The target is an AraC-type DNA-binding domain-containing protein from Bacillales, possibly a single domain of it.

Target sequence: MDYFERIQDSIEFIEKNLQGEVKITEISSKSCFSAFHFQRIFQAITGFSVQEYIRSRRLSEAAVLLKETRKNILEIALFFQYGSQEAFTRAFVNHFGLTPANYRRGGTIIKQQKKLTFWITKIR

Starting nanobody, numbered sequentially: QVQLVESGGGLVQAGGSLRLSCAASGSLSSLNPMGWYRQAPGKQRELVAAIISNGGAGYADSVKGRFTLSRDNAKNTVYLQMNSLKPEDTAVYYCNVLFQGDYWGQGTQVTVSS

Here is the predicted structure of the unmutated complex.
């Protein structure tokens, strides 16, 4: 199993757990690297730190929910592990440049982070 | 599928307190937030409070400062301490995992008299 395949397994784990707590030790165990080597390799291959990737993906999925559903913004924030609507709003503004409420109402186009795919998971 | 059982509702005078319990029949993933919703007659179900995996909690503005959410992971149980209750808190209260689909239990009735 090469480095790209091992990093892809870690990305799959992250993607399944975006709505929960994701610890570096849990992610690195899926890659079979030590935690230290995992973070360096992950950044080299993806261009993101692990936490930057998780944050960008959570905010991008939240943006999808803002447009595709009428769910309460507080509920979306808590679903992605923000402890308050205020914390979520700050993170969303810092990342996308506008509030979740304004994004939901307006036609502004944002650049969302998509799931990174370097290896197609085989069906077994 | 985890089964959730609400309890602790009742009739209470305005200004009073109640403590609701949500007991899970199976292991709750620390990765899935859970919380309390309520539905008053003729209204849509609304989120009241939810606990996240690190132990923090978020609250709807209508209950901030009056309600406190806590979790006992050893018992797979979430508690909602409701203080300074108002007649507008009257509703059926449900616990659920956030975004877990359309399954809802029976809930527990809270009635606050003036």

All structures and binding effects here were computed, not measured.

## Mutant 1: L31I

The predicted effect of L31I on target engagement was an improvement over the starting design. In CDR1, the binder's L31 had packed against target N17, whereas I31 lay against Q19. Isoleucine branches nearer the backbone, which may have suited this spot. This became the template.

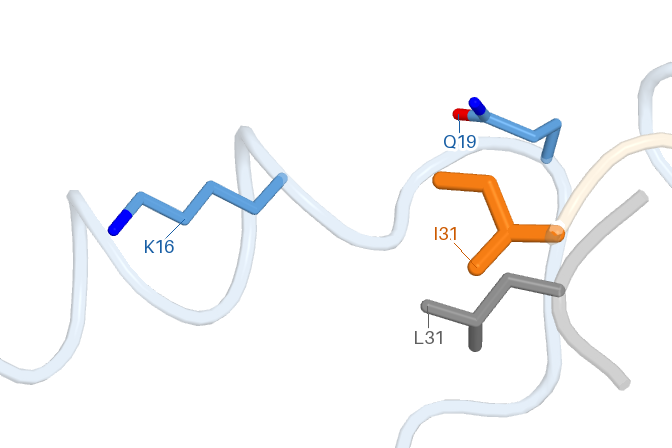
L31I near target K16 and Q19, with the old binder overlaid on the new pose (old side chain gray, new orange, target residues blue). Dashes in these pictures mark polar contacts in a single prediction; only those that persist from model to model count as bonds in the text.

## Mutant 2: I31L and S53R

I31L with S53R was computed to be strongly unfavorable. No reliable binding mode emerged, so the template stayed. The binder's S53, in CDR2, had hydrogen-bonded to target Q81 and the backbone of E21. Since I31L merely restored the starting residue, the likely problem was arginine's bulk in that polar niche.

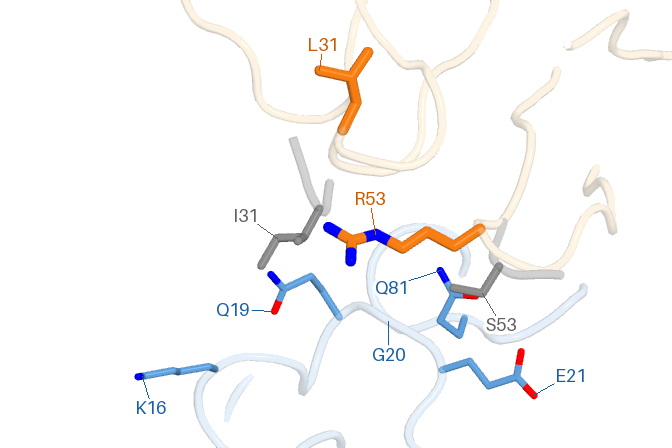
S53R and I31L with target K16, Q19, G20, E21 and Q81.

## Mutant 3: P33I

The calculations indicated that P33I heavily disfavored complex formation, and it was dropped. The binder's P33 had rested on target F79, but the mutant could not be placed convincingly. Isoleucine is also hydrophobic, so proline's compact shape or its restraint on CDR1 probably mattered.

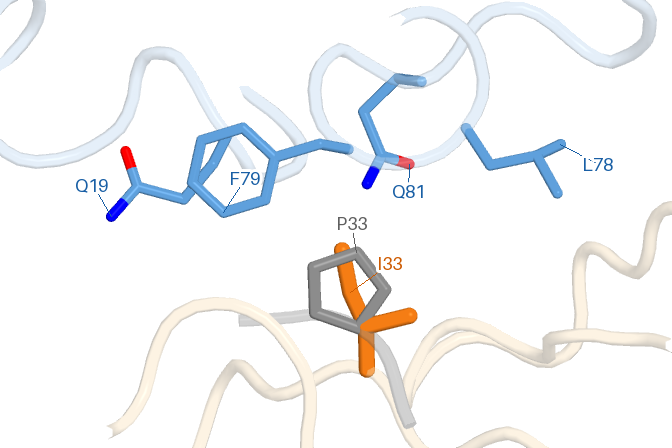
P33I overlaid on the earlier pose, with target Q19, L78, F79 and Q81.

## Mutant 4: S53N and G58E

For S53N plus G58E, the predicted binding outlook was very negative. The model found no dependable pose, and neither was kept. Asparagine might not have reproduced serine's hydrogen bonds, while glutamate added bulk and charge where the binder's G58 had grazed target L78 and G83. Either could have been responsible.

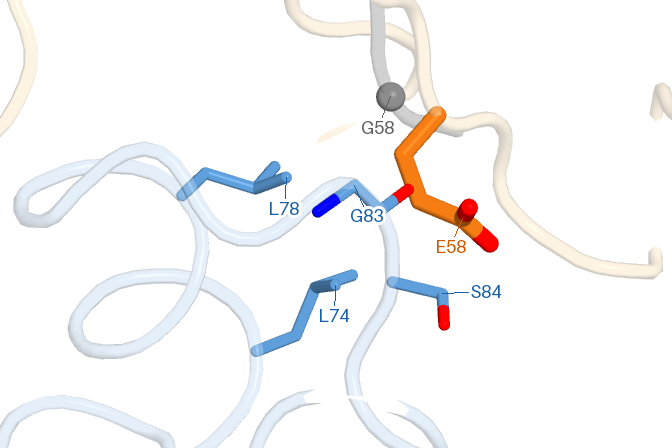
G58E with target L74, L78, G83 and S84.

## Mutant 5: I31N, F99T and Q100P

Next came I31N, F99T and Q100P, which together helped predicted binding and formed the new template. The binder's N31 moved from target Q19 to E21 and made a backbone hydrogen bond to Q81, against which binder P33 now packed too. In CDR3, P100 brushed target Q19, where glutamine had held no lasting contact.

Surprisingly, T99 gave up phenylalanine's packing on target L65, K71, E75, I76 and F79. The new CDR1 contacts may have compensated, but no single mutation could be credited.

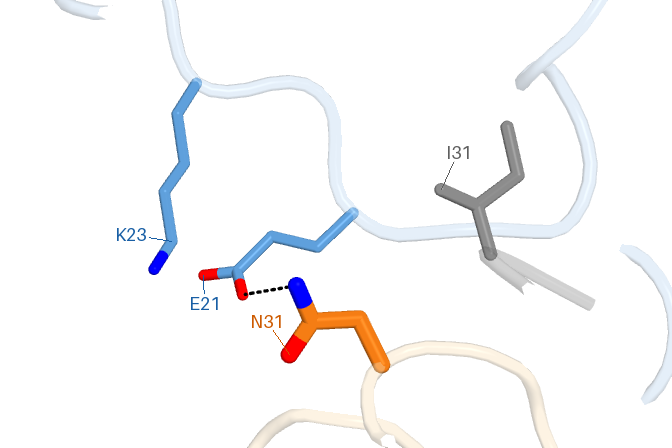
I31N near target E21 and K23, with the old binder overlaid on the new pose.

## Mutant 6: N31L and I52L

When N31L and I52L were introduced, predicted binding declined sharply. The pose became uncertain, and both were discarded. The binder's N31 had engaged target E21 and Q81, while I52 had sat against L78, Q81 and G83. Losing polarity at 31 or changing the branching at 52 could have spoiled the fit.

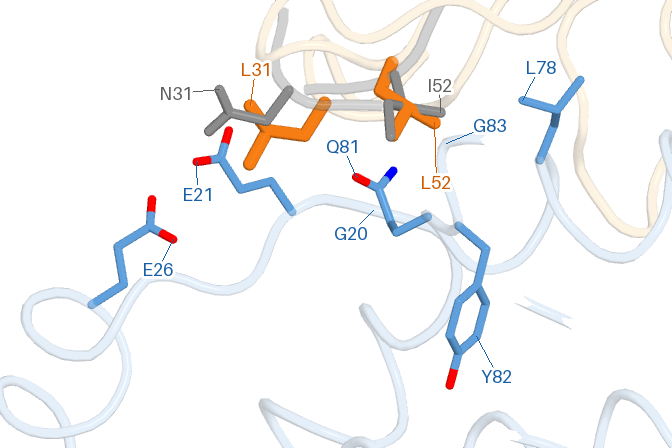
I52L and N31L with target G20, E21, E26, L78, Q81, Y82 and G83.

## Mutant 7: N32Y

With N32Y, modelled target engagement improved, and the tyrosine joined the template. The binder's N32 had only skimmed target Q19, G20 and Q81, whereas Y32 packed against Q19 and G20. Glycine leaves its backbone exposed, which plausibly gave the flat ring a surface to lie on.

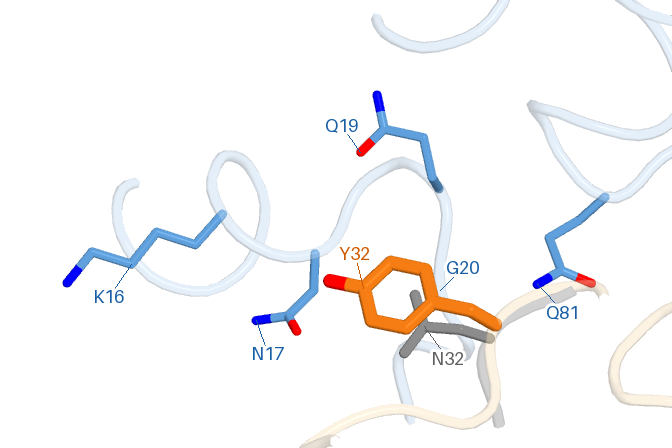
N32Y with target K16, N17, Q19, G20 and Q81.

## Mutant 8: Y32N and L98I

Y32N with L98I was predicted to be highly unfavorable, yielded no trustworthy complex and was not retained. The reversion removed the ring from target Q19 and G20, but N32 had been tolerated before. That cast suspicion on CDR3, where isoleucine may not have matched the binder's L98 in fitting against helical target residues L78 and F79.

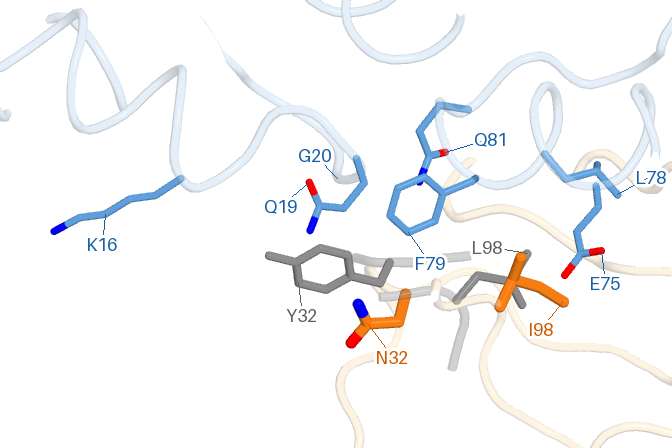
Y32N and L98I with target K16, Q19, G20, E75, L78, F79 and Q81.

## Mutant 9: A57Y

According to the calculations, A57Y strongly disfavored the complex, leaving the template unchanged. The binder's A57, in CDR2, had made only glancing contact with target G83, so the contacts did not explain why no credible pose remained. The large ring may have disturbed the loop itself.

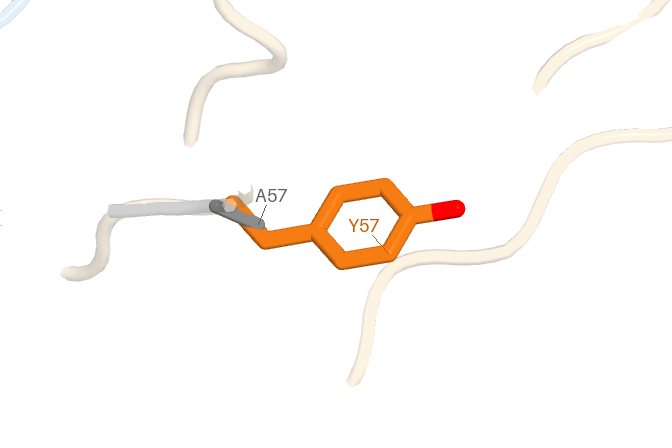
A57Y, with no target residue close enough to be drawn.

## Mutant 10: G56A and T99S

The computed binding outlook for G56A plus T99S was positive, and both entered the template. The binder's A56 just reached target G83, which glycine had not steadily contacted. S99 brushed target Q19 as well as the F79 that threonine had grazed.

The clearer gain lay elsewhere, as binder S30 packed on target N17 and hydrogen-bonded to the E21 backbone. The pair may have let CDR1 settle in, though their contributions were not separated.

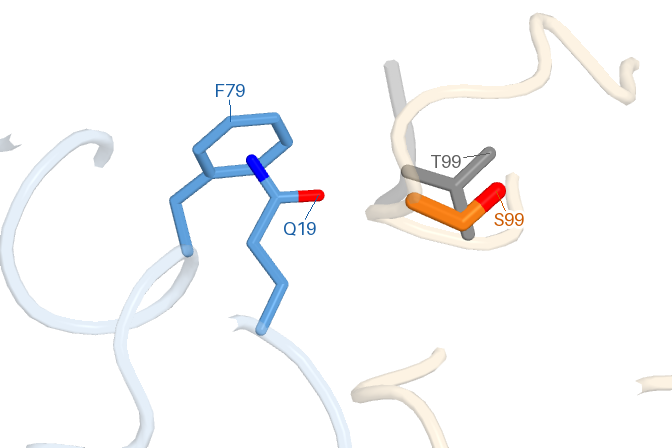
T99S with target Q19 and F79.

## Mutant 11: Y32N, S53R and P100Q

Then there were Y32N, S53R and P100Q, which badly hurt predicted binding and were set aside. No convincing pose survived. The mutations replaced the binder's ring on target Q19 and G20, its proline on Q19, and its serine beside E21 and Q81. Arginine's possible attraction to E21 again brought no rescue, although blame could not be apportioned.

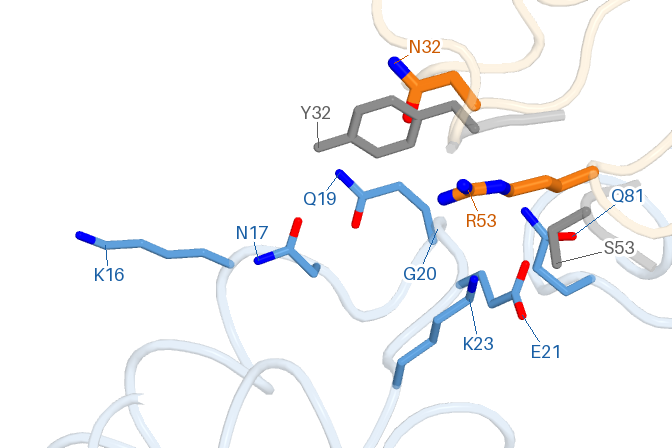
S53R and Y32N with target K16, N17, Q19, G20, E21, K23 and Q81.

## Mutant 12: S30N, I52L and P100L

Once S30N, I52L and P100L were added, modelled binding fell steeply, with no reliable placement, so the template stood. The binder's S30 had contacted target N17, G20 and E21, I52 had packed on L78, Q81, Y82 and G83, and P100 on Q19. This second setback involving I52L hinted that shape mattered there, but it was never tested alone.

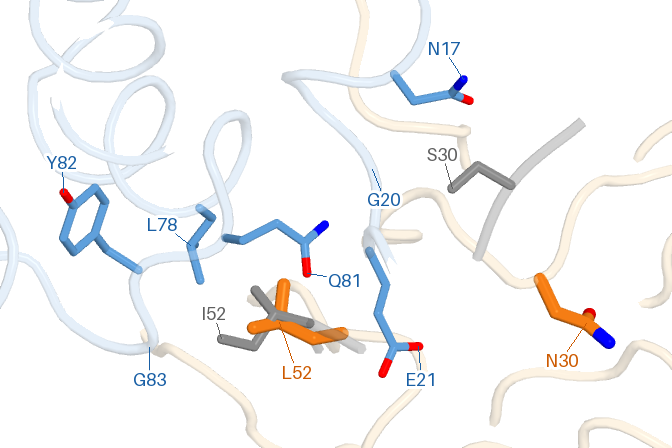
I52L and S30N with target N17, G20, E21, L78, Q81, Y82 and G83.

## Mutant 13: P100R

P100R reduced predicted target engagement, so proline stayed. The binder's R100 packed on target F79 instead of Q19. Binder Y32 gained a hydrogen bond to the target's K16 backbone, and P33 reached L78. However, binder S30 left target N17, and N31 lost the backbone-to-backbone hydrogen bond it had by then formed with target E21. Those losses apparently outweighed the gains.

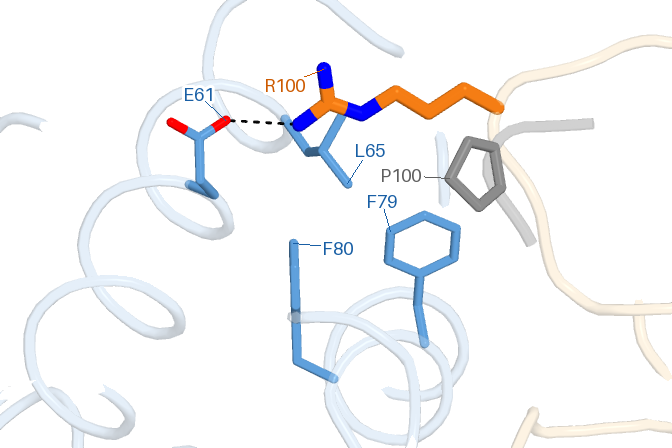
P100R near target E61, L65, F79 and F80, with the old binder overlaid on the new pose.

## Mutant 14: S53D

S53D was computed to be very unfavorable and was rejected. The binder's D53 kept its backbone hydrogen bond to target Q81 but lost serine's side-chain bond, and it put a negative charge beside target E21. Repulsion probably contributed, and binder S30's packing on target N17 and N31's backbone bond to E21 also disappeared.

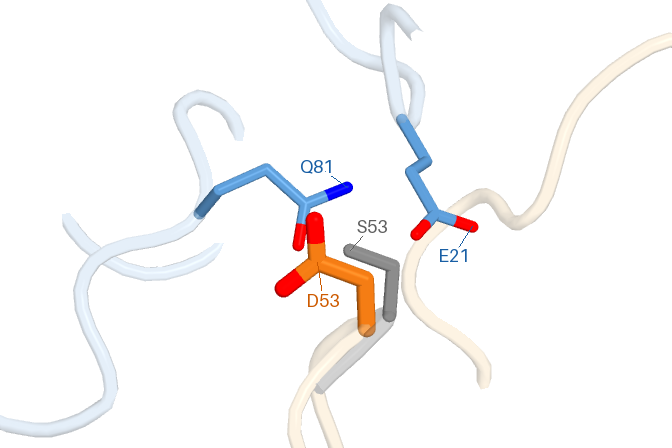
S53D with target E21 and Q81.

## Mutant 15: N31Q and Y59L

The calculations indicated that N31Q with Y59L was about neutral toward complex formation, and the template was kept. Like asparagine, the binder's Q31 bonded to target E21 and Q81 through its backbone, which could explain why the extra length was tolerated. In CDR2, binder residue 59 only grazed target L74 either way.

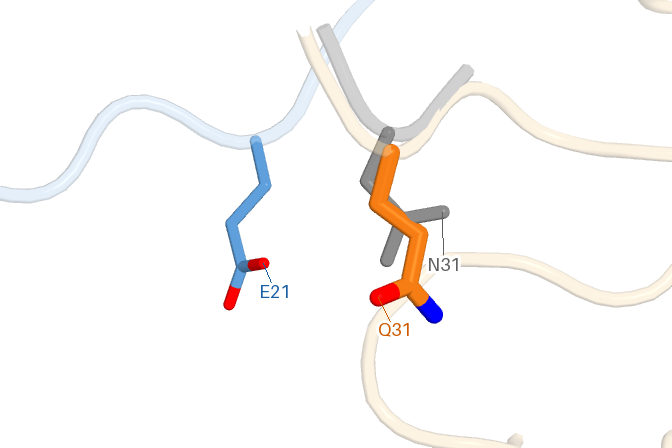
N31Q with target E21.

## Mutant 16: Y32L, G58L and P100S

The predicted outlook for Y32L, G58L and P100S was strongly negative. The complex could not be modelled with confidence, and none was adopted. The binder lost the ring and proline that had packed on target Q19, while leucine at 58 may have crowded target L78 and G83. Their separate effects remained unknown.

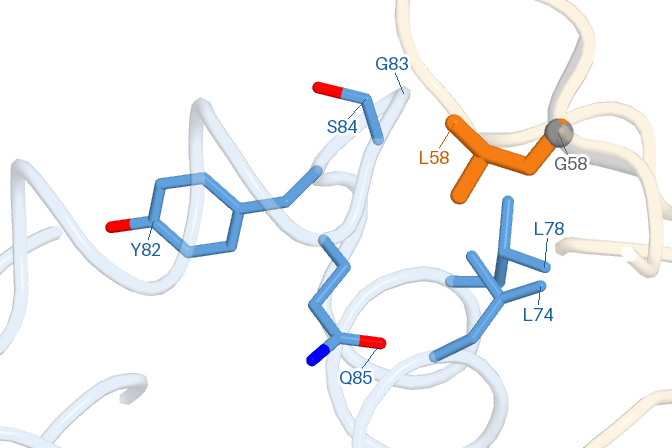
G58L overlaid on the earlier pose, with target L74, L78, Y82, G83, S84 and Q85.

## The final design

Mutant 10 was the best overall, carrying L31N, N32Y, G56A, F99S and Q100P relative to the start. It was predicted to bind far better than the starting nanobody, with a confidently modelled interface.

Final sequence: QVQLVESGGGLVQAGGSLRLSCAASGSLSSNYPMGWYRQAPGKQRELVAAIISNGAAGYADSVKGRFTLSRDNAKNTVYLQMNSLKPEDTAVYYCNVLSPGDYWGQGTQVTVSS

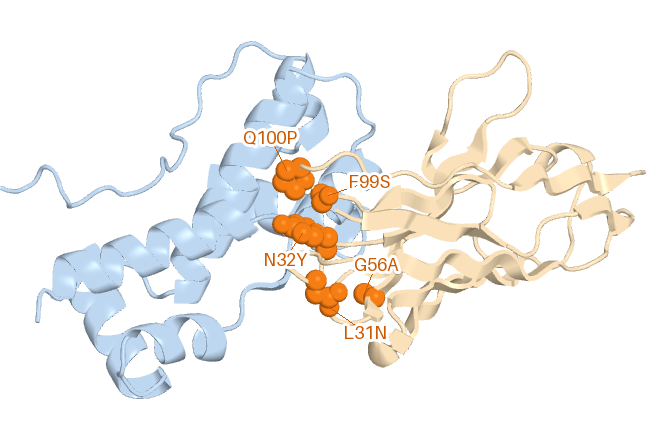
The final complex, with the target pale blue, the binder pale orange and side chains that differ from the start as orange spheres.

## What the predictions favored

Along the target's N17 to E21 stretch and neighboring Q81, the predictions favored close packing and hydrogen bonds, often through backbone. On the binder, that meant serine at 30, an amide residue at 31, tyrosine at 32, prolines at 33 and 100, and a small, neutral serine at 53.

The target's L74 to F79 helix called for fitted hydrophobic side chains, supplied by binder L47, A50, I52 and L98, with framework Y37 hydrogen-bonding to target E75. A large aromatic at binder position 99 was not required.

The clearest things to avoid in the binder were negative charge at 53, isoleucine at 33, tyrosine at 57 and, less severely, arginine at 100. Larger residues at 53 or 58 and leucine/isoleucine swaps at 52 or 98 also looked risky, though they were only tried alongside other mutations.